Mutating an antibody Fv against a Rap1a/Tai family immunity protein

Target, a Rap1a/Tai family immunity protein from Alphaproteobacteria: MKKLALMLALAGGPAAAQMITANELYDICAQTTDVEVAECYAYATGAHEAFSDAGRLGGLDKYCPPREASNAEIPRLFGQYLRQNQNTADWGASTVIYLALLDAYPCQ

Starting Fv, with heavy (HC) and light (LC) chains each numbered sequentially: VH: QVQLVQSGAEVKKPGSSVKVSCKASGGSLFGRAISWVRQAPGQGLEWMGGINHIIGDVNYAQKFQGRVTITADESTSTAYMELSSLRSEDTAVYYCARGGKDTSNALAIWGQGTMVTVSS VL: DIQMTQSPSTLSASVGDRVTITCRASRDIDKNLAWYQQKPGKAPKLLIYLASTLQSGVPSRFSGSGSGTEFTLTISSLQPDDFATYYCQQYVDRTRLTFGGGTKVEIK

Predicted starting complex, target first:
Amino acid sequence: MKKLALMLALAGGPAAAQMITANELYDICAQTTDVEVAECYAYATGAHEAFSDAGRLGGLDKYCPPREASNAEIPRLFGQYLRQNQNTADWGASTVIYLALLDAYPCQ
Amino acid sequence: QVQLVQSGAEVKKPGSSVKVSCKASGGSLFGRAISWVRQAPGQGLEWMGGINHIIGDVNYAQKFQGRVTITADESTSTAYMELSSLRSEDTAVYYCARGGKDTSNALAIWGQGTMVTVSS
Amino acid sequence: DIQMTQSPSTLSASVGDRVTITCRASRDIDKNLAWYQQKPGKAPKLLIYLASTLQSGVPSRFSGSGSGTEFTLTISSLQPDDFATYYCQQYVDRTRLTFGGGTKVEIK
């Protein structure tokens, strides 16, 4: 039941929580107002924290950020992944963030 | 107060390249898109392209596609614009600019401009 | 690209005159329009964004109106400091910003 409960917990932050697609998050992160910048970072950080906890509890495959990695890089990794994997544009934004983090931060 | 400080004036020969820097100082720098805008003597403003550092998104005006490269270095709070294959028509003042807190891509903050002169 | 057409290209006026400058977009940009003032040898200065919102520090004699495709900048009583060139700019398309051709306001 950890995987099911975790999937529900990975809905993201308040500004981007509800069924937001990868394309919709990309457009939020591409804006430049303080509100949208805060929404972008909050969503990406929230998704990362939930997936990282799921990996520690054995519910998902882990990824391994280097010690010096910053949460500020997560939107960039997400954007890079989506541009390289356009078939995921209509997928859930949190799912695409997870895939981007797996790709960028493999465990040794 | 955020300020955008650009590199100094340059004189270039046709066919060469120029790289102009734009450094943010006095505050939070790169949370926002940086646009590059040029102005030939006596002419209007012309958007060349921009970079959104957050998402890593780079966009170019069609006129400059293939000749312009826009990059950023987060660690130094500096954006760069490189224009290649220079012609006399590229003689202009080159500005970097960004939105303010609530202005989106309405460009509230401008660098001082960099004069690039292309002459043979 | 969205074409921005300003008129007039040059305007002669006296101190105290009411000045109106127009800007037309080639397609609907909602209220995503900015106005700039530029004096010779200086960078442009943002006056108005969202078609009608006055930027901080801009005198109240400046006002903007319009939505969709038709926009105006009005100076209610022209001052000596207002002789300059004015530009409109759309930002509905964040990937392709475009400026109007400019309106030079000169002493009559």

All structures and effects on binding described here were computed, and none was measured.

Design 1. HC I55E, HC D57I and LC R94H together gave a large predicted loss against the starting Fv. In CDR-H2, HC I55 had lain against target Y26, C29, A30, P75, F78 and G79, while HC D57 hydrogen-bonded to Y26. In CDR-L3, LC R94 had formed a salt bridge with target D27. The mutant could not be placed reliably on the target. Putting a carboxylate into a largely nonpolar patch was one plausible cause, though two polar interactions were also at risk.

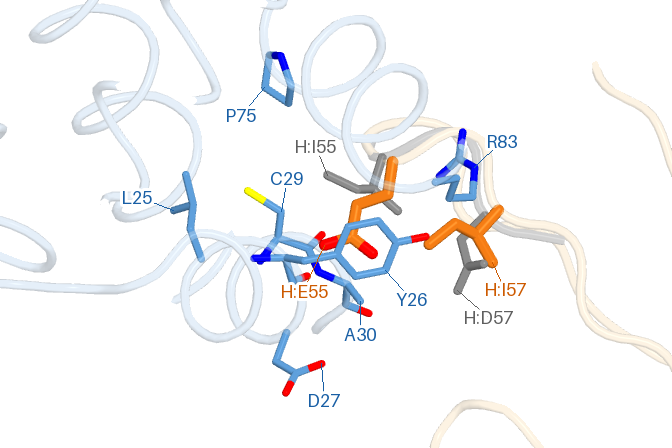
HC I55E and D57I laid onto the earlier pose near target Y26, C29, A30 and R83, with old side chains gray, new ones orange and target residues blue. In every panel, a dashed line is a polar contact in that particular model; the text follows the consensus of the predictions, so the two can differ.

Design 2. With HC I55D, D57K and S104H, predicted binding was sharply reduced relative to the starting Fv. No dependable pose emerged. Aspartate again put charge where isoleucine had supplied a greasy surface, and lysine reversed the charge at HC 57, near target R83. HC S104, in CDR-H3, had bonded to target T32 through its backbone, where histidine added bulk. Any of these could have contributed.

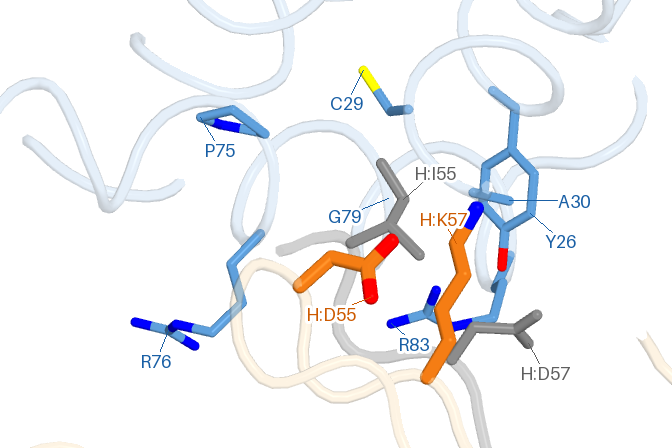
HC I55D and D57K laid onto the earlier pose, with target Y26, A30, G79 and R83.

Design 3. The combination of HC A33N, I55W and K101N was predicted to be strongly deleterious. HC A33 had only grazed target T32, and HC K101 had rested on target D34 with a hydrogen bond between their backbones. The model found no convincing arrangement for the mutant. Tryptophan kept HC 55 hydrophobic but may have been too large for the space between the target helices.

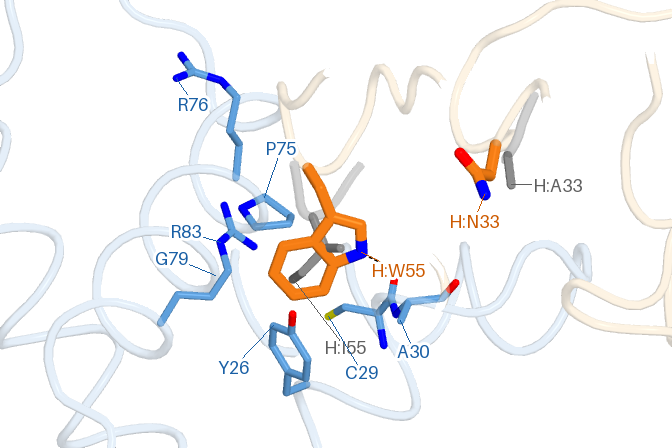
HC I55W and A33N, with target Y26, C29, P75 and G79.

Design 4. HC R32K, I55H and G56R were far inferior to the starting Fv by the score. HC R32, in CDR-H1, had paired with target D34, and the backbones of HC I55 and G56 had hydrogen-bonded to target R83. The mutant's placement was uncertain. Lysine preserved the charge at HC 32, so the likelier problems were a polar ring at HC 55 and a large cation replacing glycine beside the target's arginine.

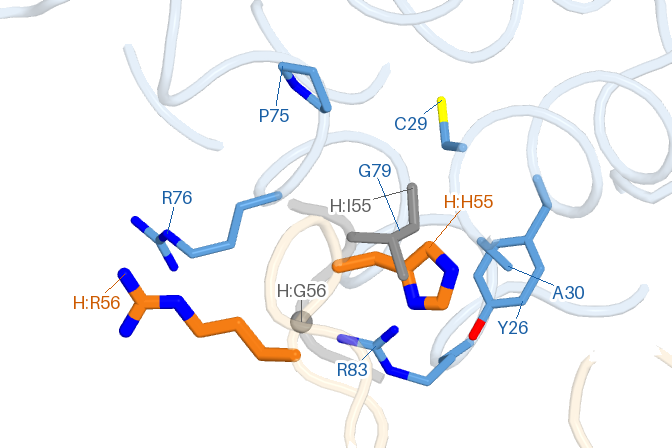
HC I55H and G56R, with target Y26, A30, R76 and R83.

Design 5. A large predicted loss followed HC R32G and I54P. HC I54 had nestled against target V37, Y41 and P75 and shared a backbone hydrogen bond with R76. Proline lacks an amide hydrogen and constrains the loop, while glycine at HC 32 cannot form the salt bridge to target D34. With no trustworthy pose, neither mutation could be singled out.

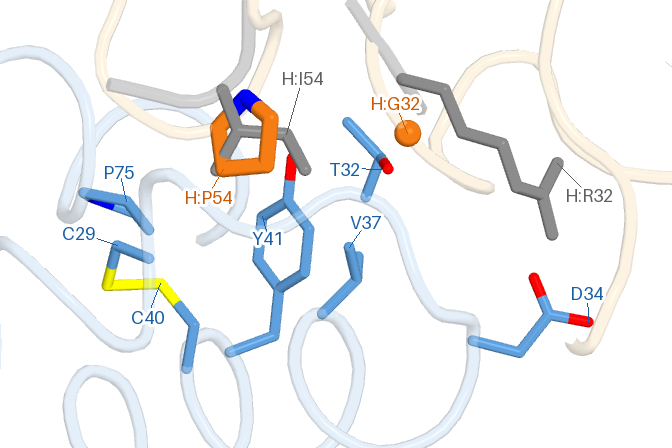
HC I54P and R32G, with target D34, V37, Y41 and P75.

Design 6. HC R32K with K101S produced a large predicted gain. HC K32 kept the salt bridge to target D34 and hydrogen-bonded to the backbone of T32, which arginine had only leaned on. HC S101 retained the backbone bond to D34 without lysine's packing, and HC N52 and I55 stopped packing against target A30. The old lysine had formed no salt bridge with D34, so a small residue may have held the same backbone bond with less crowding. Both mutations were carried forward as the running best.

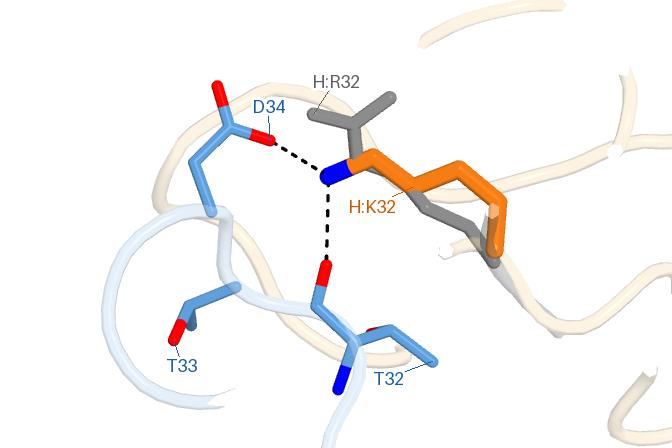
HC R32K, with target T32, T33 and D34.

Design 7. Adding HC I55Y and S101N was expected to hurt considerably. In the running best, HC I55 sat against target Y26, C29, F78 and G79, and HC S101 bonded to the D34 backbone. The mutant had no well-defined binding mode. As with tryptophan, an aromatic ring may not have fitted the isoleucine's place, but asparagine at HC 101 accompanied both and could share the blame.

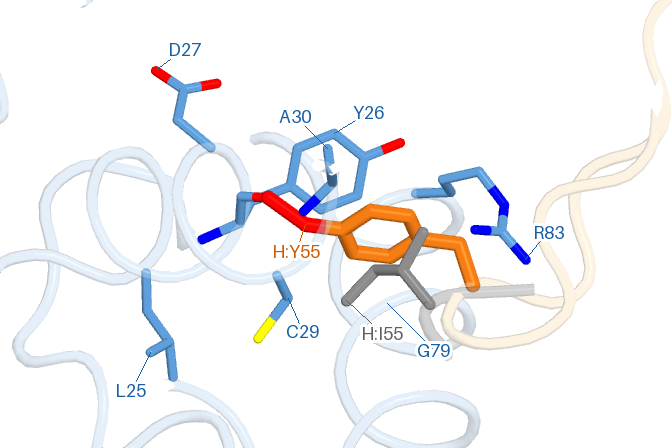
HC I55Y, with target Y26, C29, G79 and R83.

Design 8. Predicted binding was greatly reduced by HC N52D, D102T and S104R. HC N52 had hydrogen-bonded to the backbone of target A30, whereas D52 only brushed C29 and A30. An asparagine amide can donate to a backbone carbonyl and a carboxylate cannot, which may explain the loss. HC 102 stayed marginal to target T33. HC R104 kept the backbone bond to T32, lay against Q31 and gained a salt bridge to E36, yet these additions did not rescue the design.

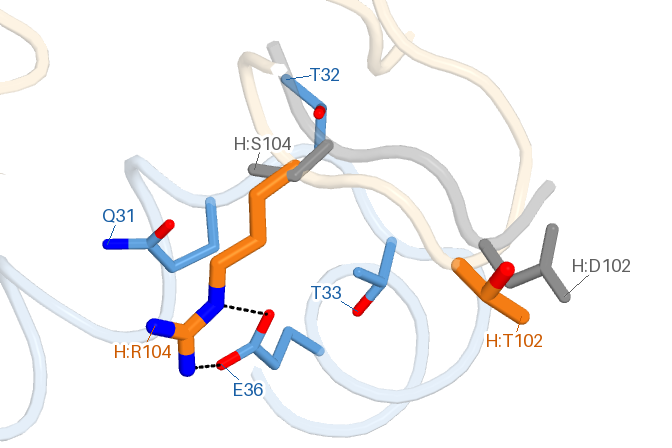
HC S104R and D102T, with target Q31, T32, T33 and E36.

Design 9. HC S101D alone was inferior to the running best by the score. The backbone bond to target D34 survived, but the new carboxylate was pressed close to that of D34. Repulsion between the two was the likely cost, and it apparently outweighed the packing regained by HC N52 on target A30 and by HC I55 on A30 and P75.

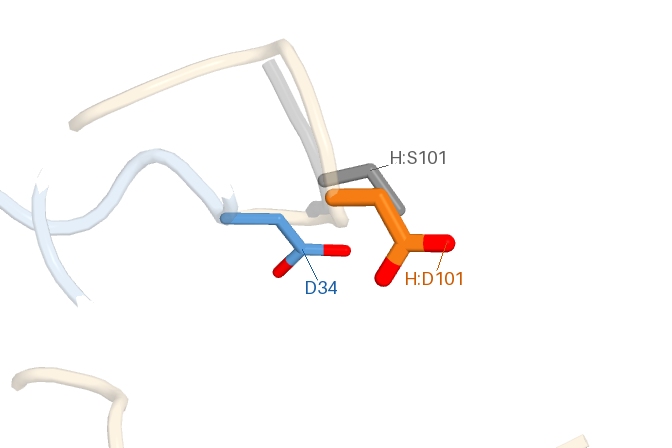
HC S101D beside target D34.

Design 10. HC S101Y and D102R were predicted to be highly deleterious. The serine had bonded to the backbone of target D34, and the aspartate had only skimmed T33. No credible pose was obtained. Two large side chains in a row may have kept CDR-H3 from approaching closely enough for backbone pairing.

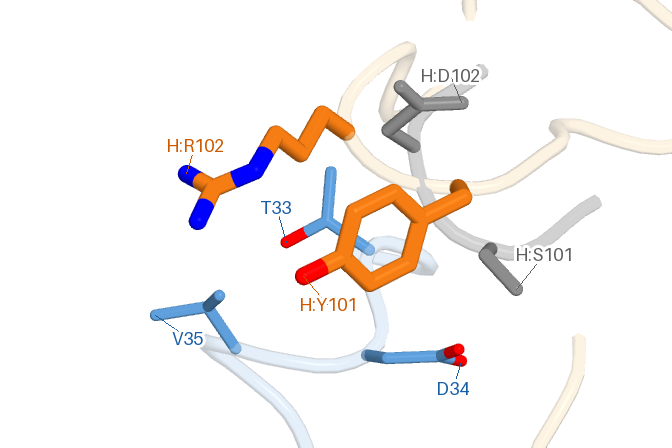
HC S101Y and D102R, with target T33, D34 and V35.

Design 11. With the single mutation LC D93N, predicted binding was improved. The aspartate, in CDR-L3, had made no consistent contact, and the asparagine lightly touched target D27 and Q31. Removing a negative charge near D27 probably eased the loop's approach. LC R94 gained a hydrogen bond to the backbone of target N23 and gave up its packing on A30. HC D57 settled against R83, while HC I55 traded F78 and G79 for A30. This design became the running best.

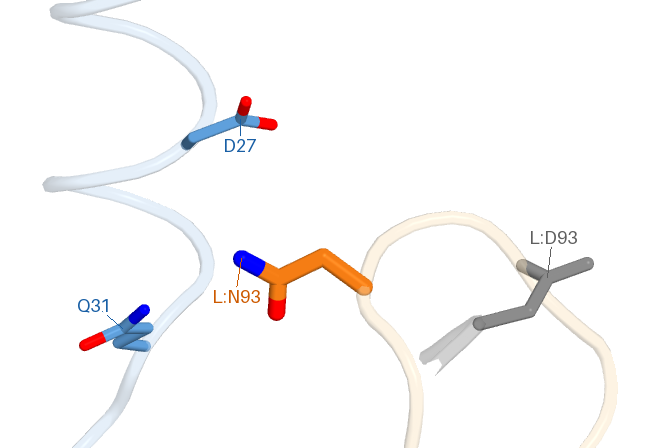
LC D93N near target D27 and Q31, with the old binder laid onto the new pose.

Design 12. Combining HC I55F, HC S101N and LC N93S led to a large predicted loss. HC I55 had covered target Y26, C29 and A30, HC S101 had bonded to D34 through both backbone and side chain, and LC N93 had been peripheral. The complex could not be modelled with confidence. Phenylalanine has no polar group, suggesting that shape mattered at HC 55, although HC S101N again confounded the comparison.

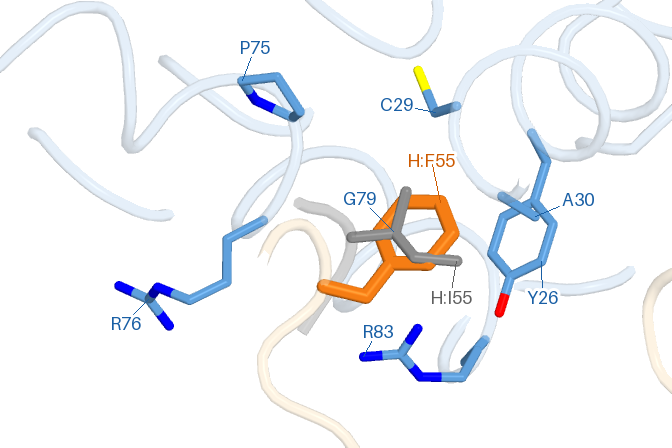
HC I55F, with target Y26, C29, A30 and P75.

Design 13. The reversion HC K32R was predicted to be neutral. Arginine made the same salt bridge to target D34 and the same hydrogen bond to the T32 backbone, while HC S101 lost its side-chain bond to D34. Either cation appeared to serve, which suggested that the predicted gain in design 6 owed more to HC K101S. The running best kept its lysine.

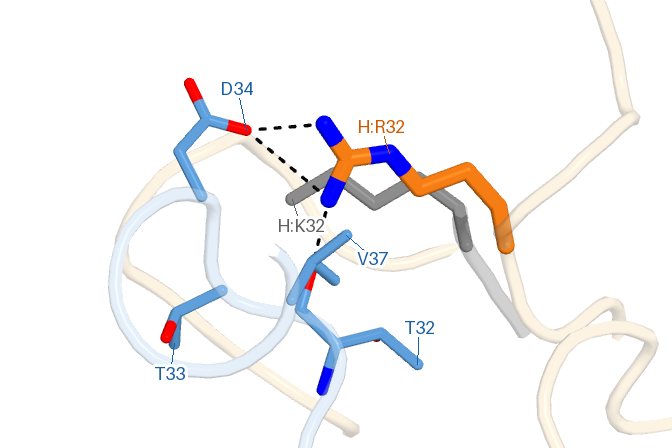
HC K32R, with target T32, T33, D34 and V37.

Design 14. HC K32R, V58I and S104G together gave a predicted gain. HC R32 matched the lysine's contacts, and HC 58 made no steady contact as either valine or isoleucine. HC S104 had by now only skirted target Q31, T32 and T33, whereas G104 bonded to T32 through its backbone. HC N105 gained hydrogen bonds to T32 and the A30 backbone, LC N93 gained one to the D27 backbone, and HC F30 left target A72. Glycine may have let CDR-H3 settle closer to the target loop. K32R alone had changed little, but the effects of S104G and V58I were not separated. All three entered the running best.

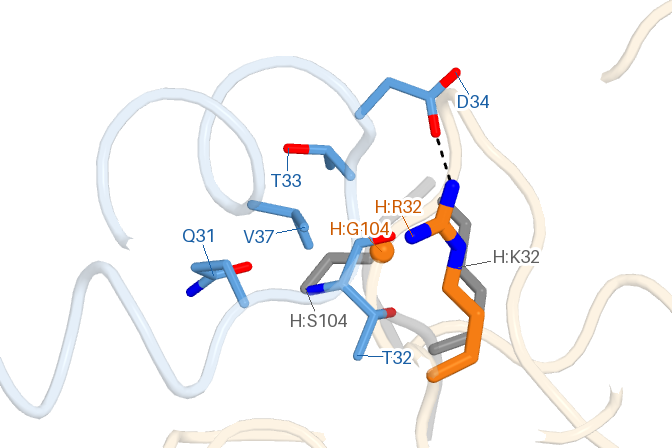
HC K32R and S104G, with target Q31, T32, T33 and D34.

Design 15. Predicted binding was reduced by HC D57I with S101M. HC D57 had formed a salt bridge with target R83, and isoleucine could only rest against that residue. HC M101 kept the serine's backbone bond and packing with D34. The lost ion pair was the most visible explanation, though the larger methionine may also have contributed.

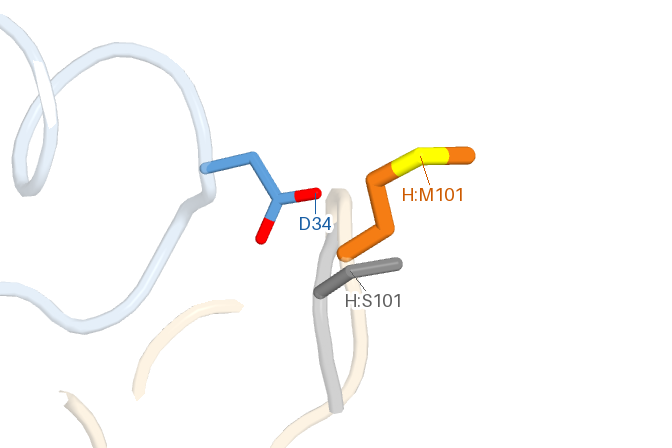
HC S101M beside target D34.

Design 14 was the best overall, with a confidently modelled interface and a large predicted gain over the starting Fv. It carried HC V58I, K101S and S104G and LC D93N, with HC 32 back to arginine.

Final Fv: VH: QVQLVQSGAEVKKPGSSVKVSCKASGGSLFGRAISWVRQAPGQGLEWMGGINHIIGDINYAQKFQGRVTITADESTSTAYMELSSLRSEDTAVYYCARGGSDTGNALAIWGQGTMVTVSS VL: DIQMTQSPSTLSASVGDRVTITCRASRDIDKNLAWYQQKPGKAPKLLIYLASTLQSGVPSRFSGSGSGTEFTLTISSLQPDDFATYYCQQYVNRTRLTFGGGTKVEIK

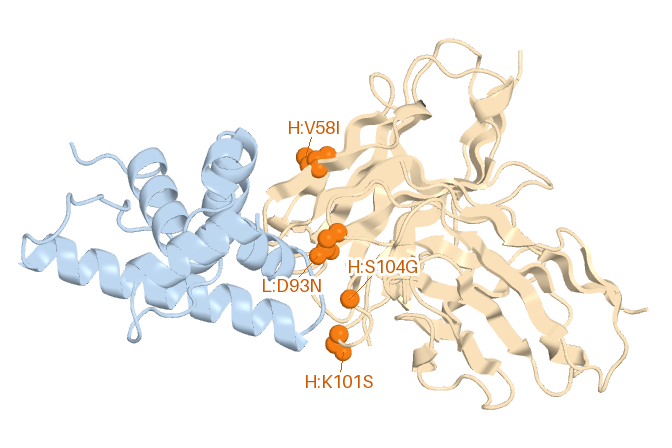
The final complex, with the target pale blue, the binder pale orange and side chains that differ from the start as orange spheres.

Against this target, the predictions favored a hydrophobic CDR-H2 tip surrounded by well-matched polar groups. HC I54 covered target C29, V37 and Y41, and HC I55 covered Y26, C29 and A30. Every design with an acidic or aromatic residue at HC 55, or proline at HC 54, lost its pose, though always alongside other mutations. Nearby, the preferred designs kept HC N52 for the A30 backbone, and HC G56 and D57 for target R83.

Around target T32 and D34, the predictions favored arginine or lysine at HC 32 and small residues in CDR-H3, with serine at HC 101 and possibly glycine at HC 104 leaving room for backbone bonds and for HC N105. At target D27, they favored a neutral amide at LC 93 beside the salt bridge from LC R94. The main things they argued against were a carboxylate close to target D27 or D34, charge in the nonpolar patch, and bulk where the binder's backbone meets the target.